# Side-chain substitutions in a minibinder against a DUF1311 protein

The target is a DUF1311 domain-containing protein from a Nitrospinota bacterium.

Target sequence: MNKTTVITRAMVVILACPVAWGKVWAENCLDADSQSEMNFCASNEAKETDRELEAVYKKLLKKIDPEDQARLRAAQSAWVVYRRKQCEFNTSGSIGGSIHPTVLAYCYAYFAEQQKKILQEQLECEEGNLSCAGHGRSE

Starting minibinder sequence: MTKEELEEAARKVEELREEFRASGDPRGPAMVNLFEMFAQSGDLRKAGRVFKLVEKMAAELRAAQ

The predicted pose of the binder on its target:
């Protein structure tokens, strides 16, 4: 009788999910004490706000015709360049300082929140509103 | 944070701005400016997060004196 089975299946594991990292990250942001922790927390706020803006942008693209889609894509591309240059200007006084990545990331989050509000207003326009893309369009 | 908490925080950050300025810490005023930008835009979640960082920085400044 030889049984070897050993199969170790083991693997336990494993799967170290990134979820645990996200949770630690949230706790550290409430208690961020070092400049590195502040930078990381600010970067996550910017990423979260960018995801929210992308969701609104995609919803708006689905509601407008192809000609207005092209106009919105061009506007959003220009906005990406505008935000980068504006935040470079706004935070130039901290270039070379350890706080610079933190204020730059929050600057990005601020402008993304404003753009999200602008696109959300277009998404919520009532029929017949001539200040909105696709006014009066049929379904 | 609630809107009432935001108004109270706005009053506090003006006092903290002067305390940071007197200490020469350039990080404090930069964070107060960010709080005010988010507060003025009505982004209560980001204003609240930045305000907690401002409060923590002020506490560290006071403990070092």
């Amino acid at each position: 009788m030889n049984k070897t089975t050993v199969i170790t299946r083991a693997m336990v594991v494993i799967l170290a999910c990134p979820v645990a990292w996200g949770k630690v990250w949230a706790e550290n942001c409430l208690d961020a004490d070092s400049q590195s922790e502040m930078n990381f927390c600010a970067s996550n706020e910017a990423k979260e706000t960018d995801r929210e803006l992308e969701a609104v942008y995609k919803k708006l693209l689905k509601k407008i015709d192809p000609e207005d889609q092209a106009r919105l894509r061009a506007a959003q591309s220009a906005w990406v360049v505008y935000r980068r240059k504006q935040c470079e200007f706004n935070t130039s006084g901290s270039i070379g300082g350890s706080i610079h990545p933190t204020v730059l990331a929050y600057c990005y989050a601020y402008f993304a929140e404003q753009q999200k509000k602008i696109l959300q207003e277009q998404l919520e326009c009532e029929e017949g509103n001539l200040s909105c893309a696709g006014h009066g369009r049929s379904e | 944070m609630t809107k009432e908490e935001l108004e109270e925080a706005a009053r506090k950050v003006e006092e903290l701005r002067e305390e940071f300025r007197a200490s020469g810490d350039p990080r404090g005023p930069a964070m107060v400016n960010l709080f005010e930008m988010f507060a003025q835009s009505g982004d209560l979640r980001k204003a609240g997060r930045v305000f907690k960082l401002v409060e923590k920085m002020a506490a560290e400044l006071r403990a070092a004196q």

All structures and changes in binding here come from prediction, not measurement.

## Candidate 1

The variant with lysine 56 to glutamate and glutamate 60 to aspartate is predicted to be a weaker binder than the starting design. Together the substitutions make binder helix 3 more negative. Neither sequence can be placed reliably on the target, so contacts cannot explain the loss. The starting sequence remains the working design.

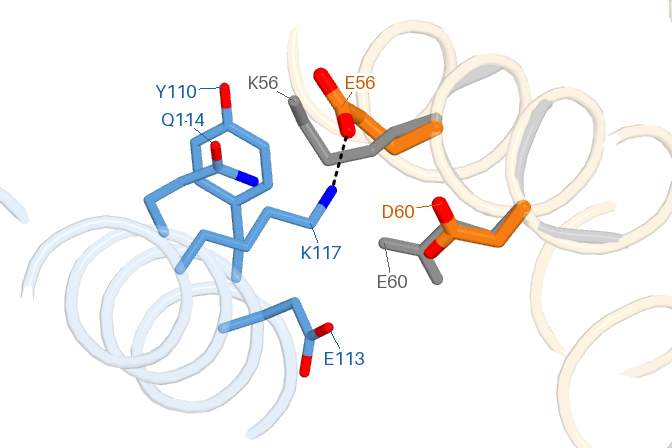
Lysine 56 to glutamate and glutamate 60 to aspartate, with the old binder overlaid on the new pose, old side chains gray, new ones orange, and target Tyr110, Glu113, Gln114 and Lys117 blue. In every panel, a dashed line is a polar contact in that particular model; the discussion ignores those that don't recur across predictions.

## Candidate 2

What arginine 27 to histidine, serine 41 to proline and lysine 52 to arginine do together is reduce predicted binding. The binder's placement stays uncertain. Proline lacks a backbone amide hydrogen and may disturb helix 2, though its effect cannot be separated from the others.

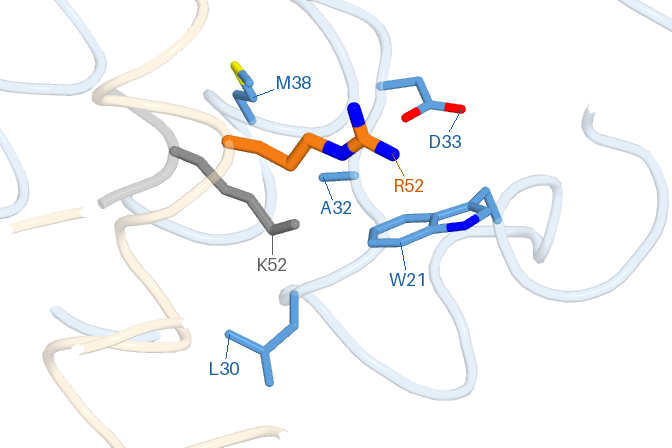
Lysine 52 to arginine near target Trp21, Leu30, Asp33 and Met38, with the old binder overlaid on the new pose.

## Candidate 3

If the binder takes arginine 49 to leucine, it is expected to bind more strongly. A defined complex now emerges, with Leu49 on binder helix 3 resting against target Cys29, Leu30, Glu45 and Tyr106. Despite the glutamate, much of this patch is nonpolar, and it probably accommodates a compact hydrocarbon better than a long, charged arginine. This becomes the working design.

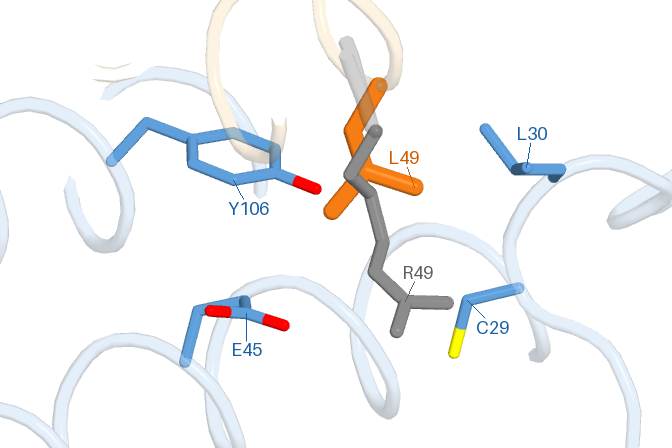
Arginine 49 to leucine, with target Cys29, Leu30, Glu45 and Tyr106.

## Candidate 4

For arginine 45 to isoleucine, leucine 49 to serine and valine 50 to threonine, the computed call is much worse. In the working design, binder Arg45 forms a salt bridge with target Glu45, while binder Leu49 and Val50 both touch target Tyr106. The variant has no dependable placement, plausibly because helix 3 loses a charge pair and presents hydroxyls where it had nonpolar contacts.

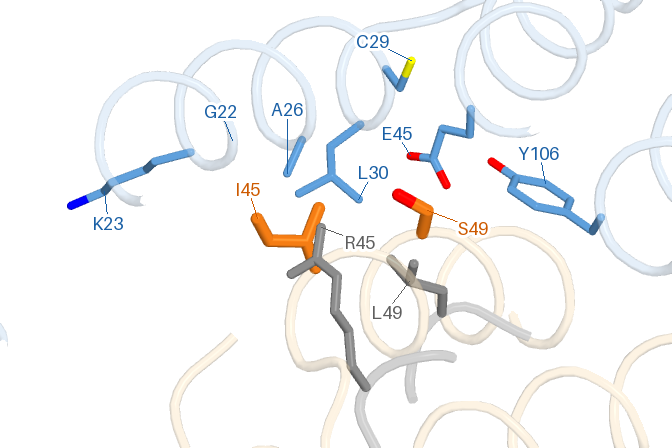
Leucine 49 to serine and arginine 45 to isoleucine, with target residues including Cys29, Leu30, Glu45 and Tyr106.

## Candidate 5

Relative to the working design, methionine 31 to phenylalanine with lysine 56 to tryptophan seems to favor formation of the modelled complex. On binder helix 2, Phe31 keeps the methionine's contacts with target Ile99 and Val103. On helix 3, Lys56 only grazes target Asp33, whereas Trp56 lies against target Asp33, Gln35 and Met38. The larger rings may bury more surface, but neither is tested alone. Both are carried forward.

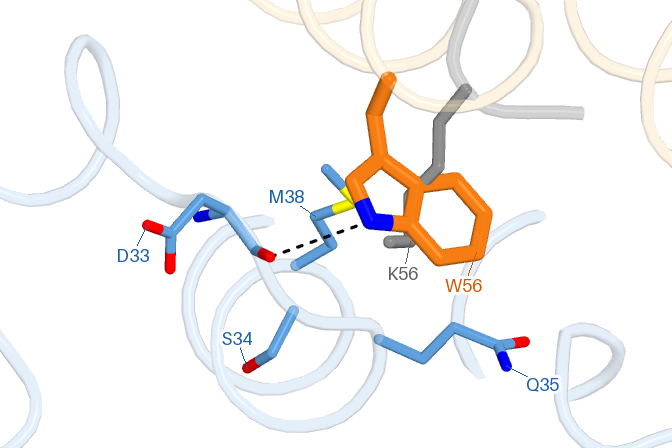
Lysine 56 to tryptophan, with target Asp33, Ser34, Gln35 and Met38.

## Candidate 6

The predicted binding verdict on phenylalanine 38 to tyrosine, aspartate 43 to asparagine, arginine 45 to methionine and lysine 46 to glutamate: greatly worsened. Beforehand, binder Phe38 meets target Tyr106 and Tyr110. Binder Lys46 hydrogen-bonds to target Thr49, touches Ala109 and pairs with Glu113.

The variant no longer docks convincingly. Neutralizing binder loop residue Asp43 could ease repulsion from target Glu113, but the substitution at 46 introduces another acid, and the one at 45 removes the bridge to target Glu45. Poorer charge matching is a likely contributor.

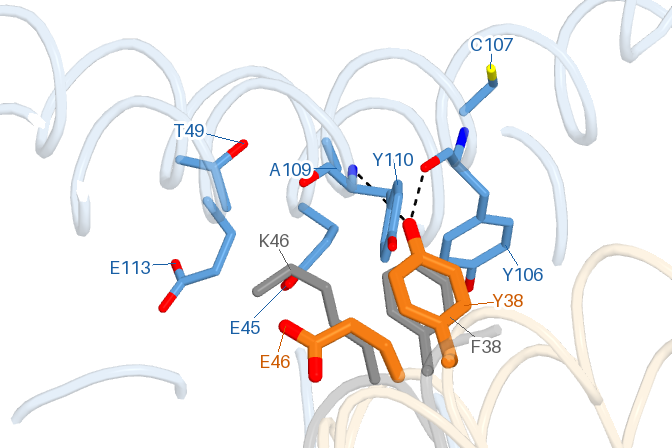
Phenylalanine 38 to tyrosine and lysine 46 to glutamate, with target residues including Thr49, Tyr106, Tyr110 and Glu113.

## Candidate 7

The variant with serine 23 to alanine, phenylalanine 31 to leucine and phenylalanine 38 to alanine is a far weaker predicted binder, with no settled orientation. Binder Ser23, on helix 1, has no persistent target contact. The two helix 2 rings cover target Ile99 and Val103 from position 31, and Tyr106 and Tyr110 from position 38. Alanine at 38 removes the most bulk and is a reasonable suspect, though it is not isolated.

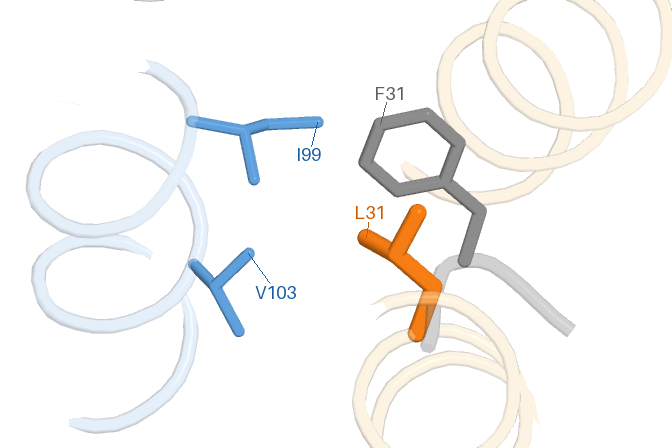
Phenylalanine 31 to leucine, with target Ile99 and Val103.

## Candidate 8

The combined effect of arginine 27 to aspartate, leucine 34 to methionine and methionine 57 to phenylalanine is to reduce modelled binding. Binder position 27 still touches target Ile99, and position 57 has no lasting contact either way. Binder Met34 keeps the leucine's contact with target Tyr106 but loses Val103. Elsewhere, binder Leu49 picks up target Tyr106 and binder Trp56 reaches target Ile99, apparently without compensating.

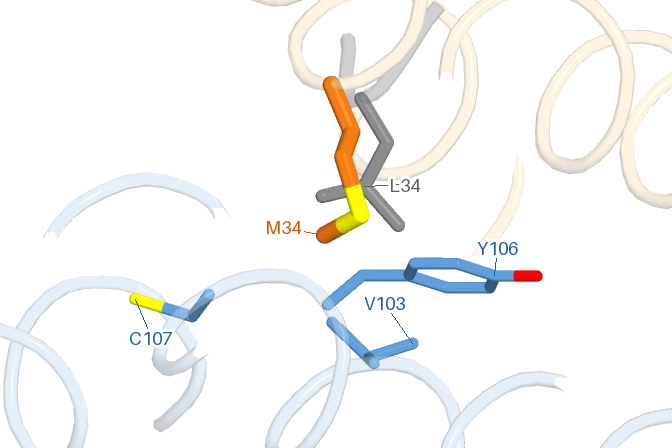
Leucine 34 to methionine, with target Val103, Tyr106 and Cys107.

## Candidate 9

If the binder takes phenylalanine 31 to leucine and lysine 46 to leucine, it is predicted to bind far less strongly. Its position on the target becomes uncertain. Binder Leu31 offers less surface to target Ile99 and Val103, and binder Leu46 can supply neither the hydrogen bond to target Thr49 nor the salt bridge to Glu113. Either loss could matter.

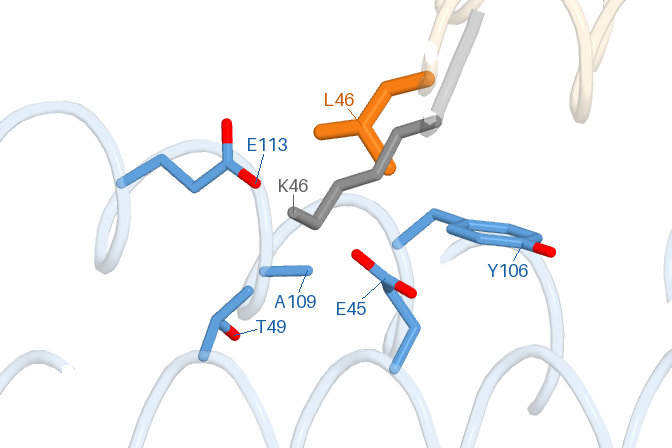
Lysine 46 to leucine, with target Glu45, Thr49, Tyr106, Ala109 and Glu113.

## Candidate 10

For serine 41 to alanine with lysine 46 to leucine, the computed call is far worse, and no reliable complex emerges. Binder Ser41 makes a backbone hydrogen bond with target Lys117 in the working design. This candidate and the previous one share the leucine at 46, which suggests that a positive charge suits this acidic part of the target, although neither tests it alone.

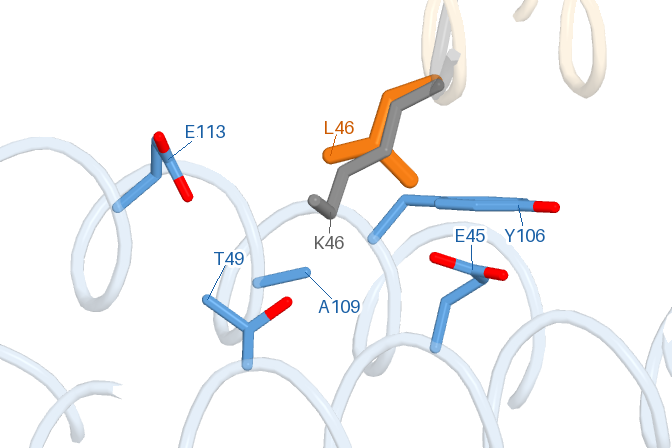
Lysine 46 to leucine near target Glu45, Thr49, Ala109 and Glu113, with the variant overlaid on the earlier design's pose.

## Candidate 11

Relative to the working design, arginine 27 to aspartate alone seems to disfavor the predicted complex. Both side chains touch target Ile99, and binder Phe31 gains a contact with target Thr102. These contacts do not account for the decline.

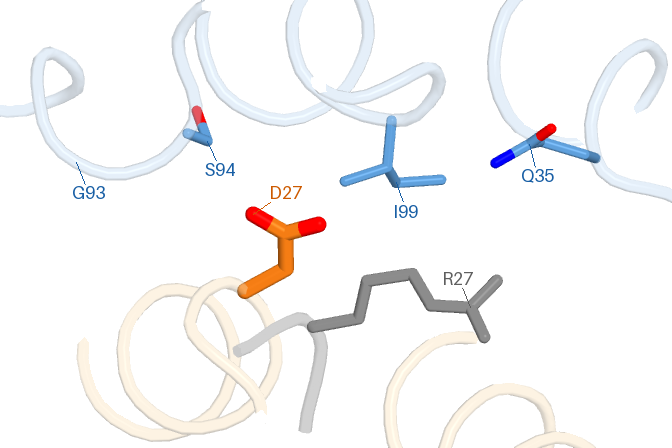
Arginine 27 to aspartate, with target Gln35, Gly93, Ser94 and Ile99.

## Candidate 12

The modelled binding verdict on leucine 34 to methionine alone: sharply worsened. This helix 2 residue stays on target Tyr106 but trades Val103 for Cys107, while binder Leu49 gains contact with target Tyr106. With the present neighbors, a branched leucine may fit better than a longer, more flexible methionine, but the size of the loss is unexplained.

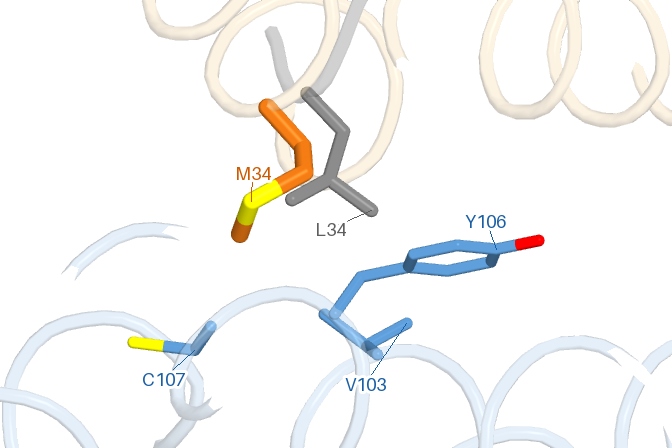
Leucine 34 to methionine beside target Val103, Tyr106 and Cys107.

## Candidate 13

The variant with arginine 27 to valine, methionine 37 to tyrosine, serine 41 to tryptophan and leucine 53 to valine is predicted to be a much weaker binder, with no clear docking arrangement. All four replaced residues engage the target: position 27 at Ile99, 37 at Tyr110, 41 at Lys117, and 53 at Met38 and Tyr106. The large rings may crowd helix 2's contact face, while the valines shorten reach and suit helices less well.

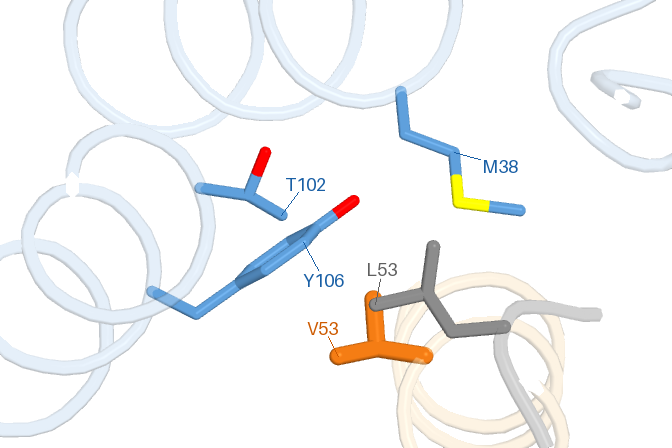
Leucine 53 to valine, with target Met38, Thr102 and Tyr106.

## Candidate 14

What phenylalanine 31 to leucine, leucine 34 to methionine and tryptophan 56 to lysine do together is boost predicted binding. Binder Leu31 keeps target Ile99 but releases Val103. Binder Met34 also leaves Val103 and spans target Tyr106, Cys107 and Tyr110. The restored binder Lys56 gives up target Gln35, touches Asp33 and Met38, and adds a salt bridge to Asp33. Binder Leu53 loses target Tyr106.

Met34 alone is strongly unfavorable in candidate 12, so context matters. A smaller residue one helical turn away, at 31, may let the methionine settle differently, and the new charge pair may also help. All three substitutions enter the working design.

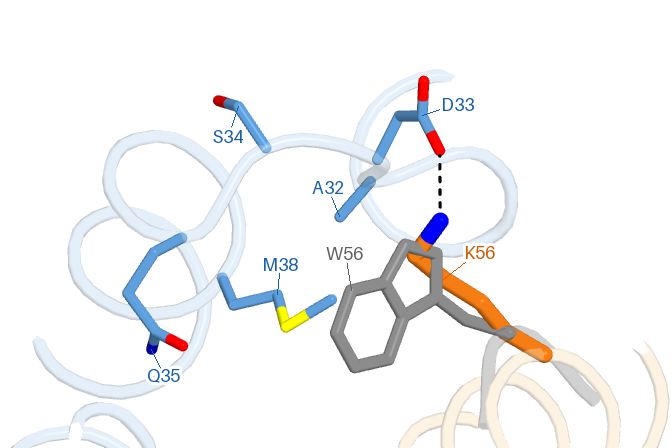
Tryptophan 56 to lysine, with target Ala32, Asp33, Ser34, Gln35 and Met38.

## Candidate 15

If the binder takes alanine 10 to lysine, arginine 21 to glutamine, arginine 27 to aspartate and serine 41 to alanine, it is expected to bind more strongly. Positions 10 and 21, on helix 1, make no sustained target contact before or after. Binder Ala41 sits against target Tyr110, where serine only brushes Tyr110, Gln114 and Lys117. Binder Lys56 loses target Met38.

Where binder Arg27 simply leans on target Ile99, Asp27 touches Gly97 and Ile99 and hydrogen-bonds to the Ser98 side chain and the backbone of Ser98 and Ile99. A carboxylate suits the exposed amides where a loop enters a helix. Yet the same substitution loses in candidate 11, without these bonds, so any benefit probably depends on the surrounding residues. All four substitutions are carried forward and share the credit.

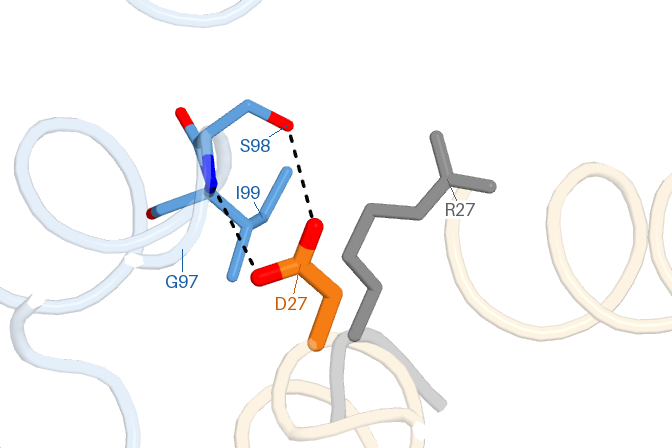
Arginine 27 to aspartate, with target Gly97, Ser98 and Ile99.

## Candidate 16

For leucine 31 to isoleucine, leucine 49 to aspartate, valine 50 to glutamate and lysine 52 to valine, the predicted call is much worse, and the binder's placement is unresolved. In the working design, position 31 meets target Ile99, 49 meets Cys29, Leu30 and Glu45, 50 meets Tyr106, and 52 meets Leu30. Burying acids at 49 and 50 is probably costly, especially near target Glu45, though the other substitutions may contribute.

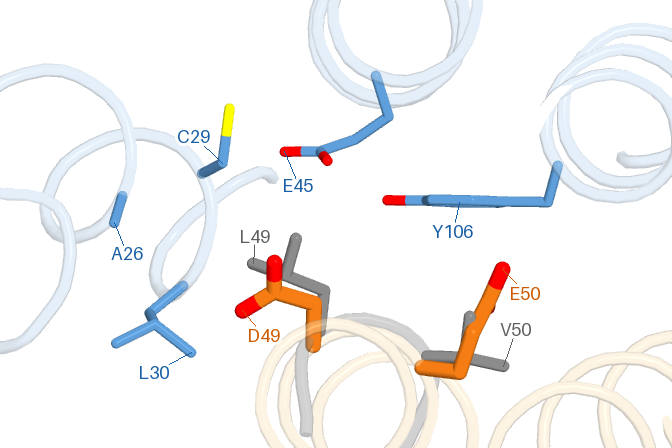
Leucine 49 to aspartate and valine 50 to glutamate near target Cys29, Leu30, Glu45 and Tyr106, with the variant overlaid on the earlier design's pose.

## The resulting design and what the target favors

Candidate 15 is the best design overall, with a confidently modelled interface and far better predicted binding than the start.

Final sequence: MTKEELEEAKRKVEELREEFQASGDPDGPALVNMFEMFAQAGDLRKAGLVFKLVEKMAAELRAAQ

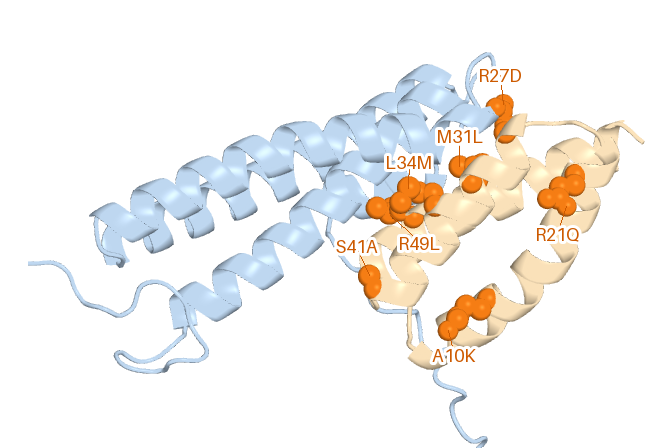
The whole final complex, with the target pale blue, the binder pale orange and side chains that differ from the start as orange spheres.

The predictions favor a nonpolar face across binder helices 2 and 3. The clearest case is leucine at 49, against target Cys29, Leu30 and Glu45. Binder Met34, Phe38 and Val50 gather around target Tyr106, and binder Met34, Met37, Phe38 and Ala41 around target Tyr110. Binder Ala30, Leu31 and Leu53 extend the face to target Val103, Ile99 and Met38, respectively.

Around that face, they favor matched polar groups: binder Arg45 and Lys46 beside target Glu45, Asp27 at the target's Ser98 loop, and Lys56, which in the final model hydrogen-bonds to the backbone of target Asp31 and Ala32. Binder Glu60 remains near the like-charged target Asp33.

The predictions disfavor combinations that make 49 and 50 polar, remove the positive charges at 45 or 46, replace Phe38, or put large rings at 37 and 41. Asp27 and Met34 are favored only alongside other substitutions, as each lowers predicted binding when introduced alone.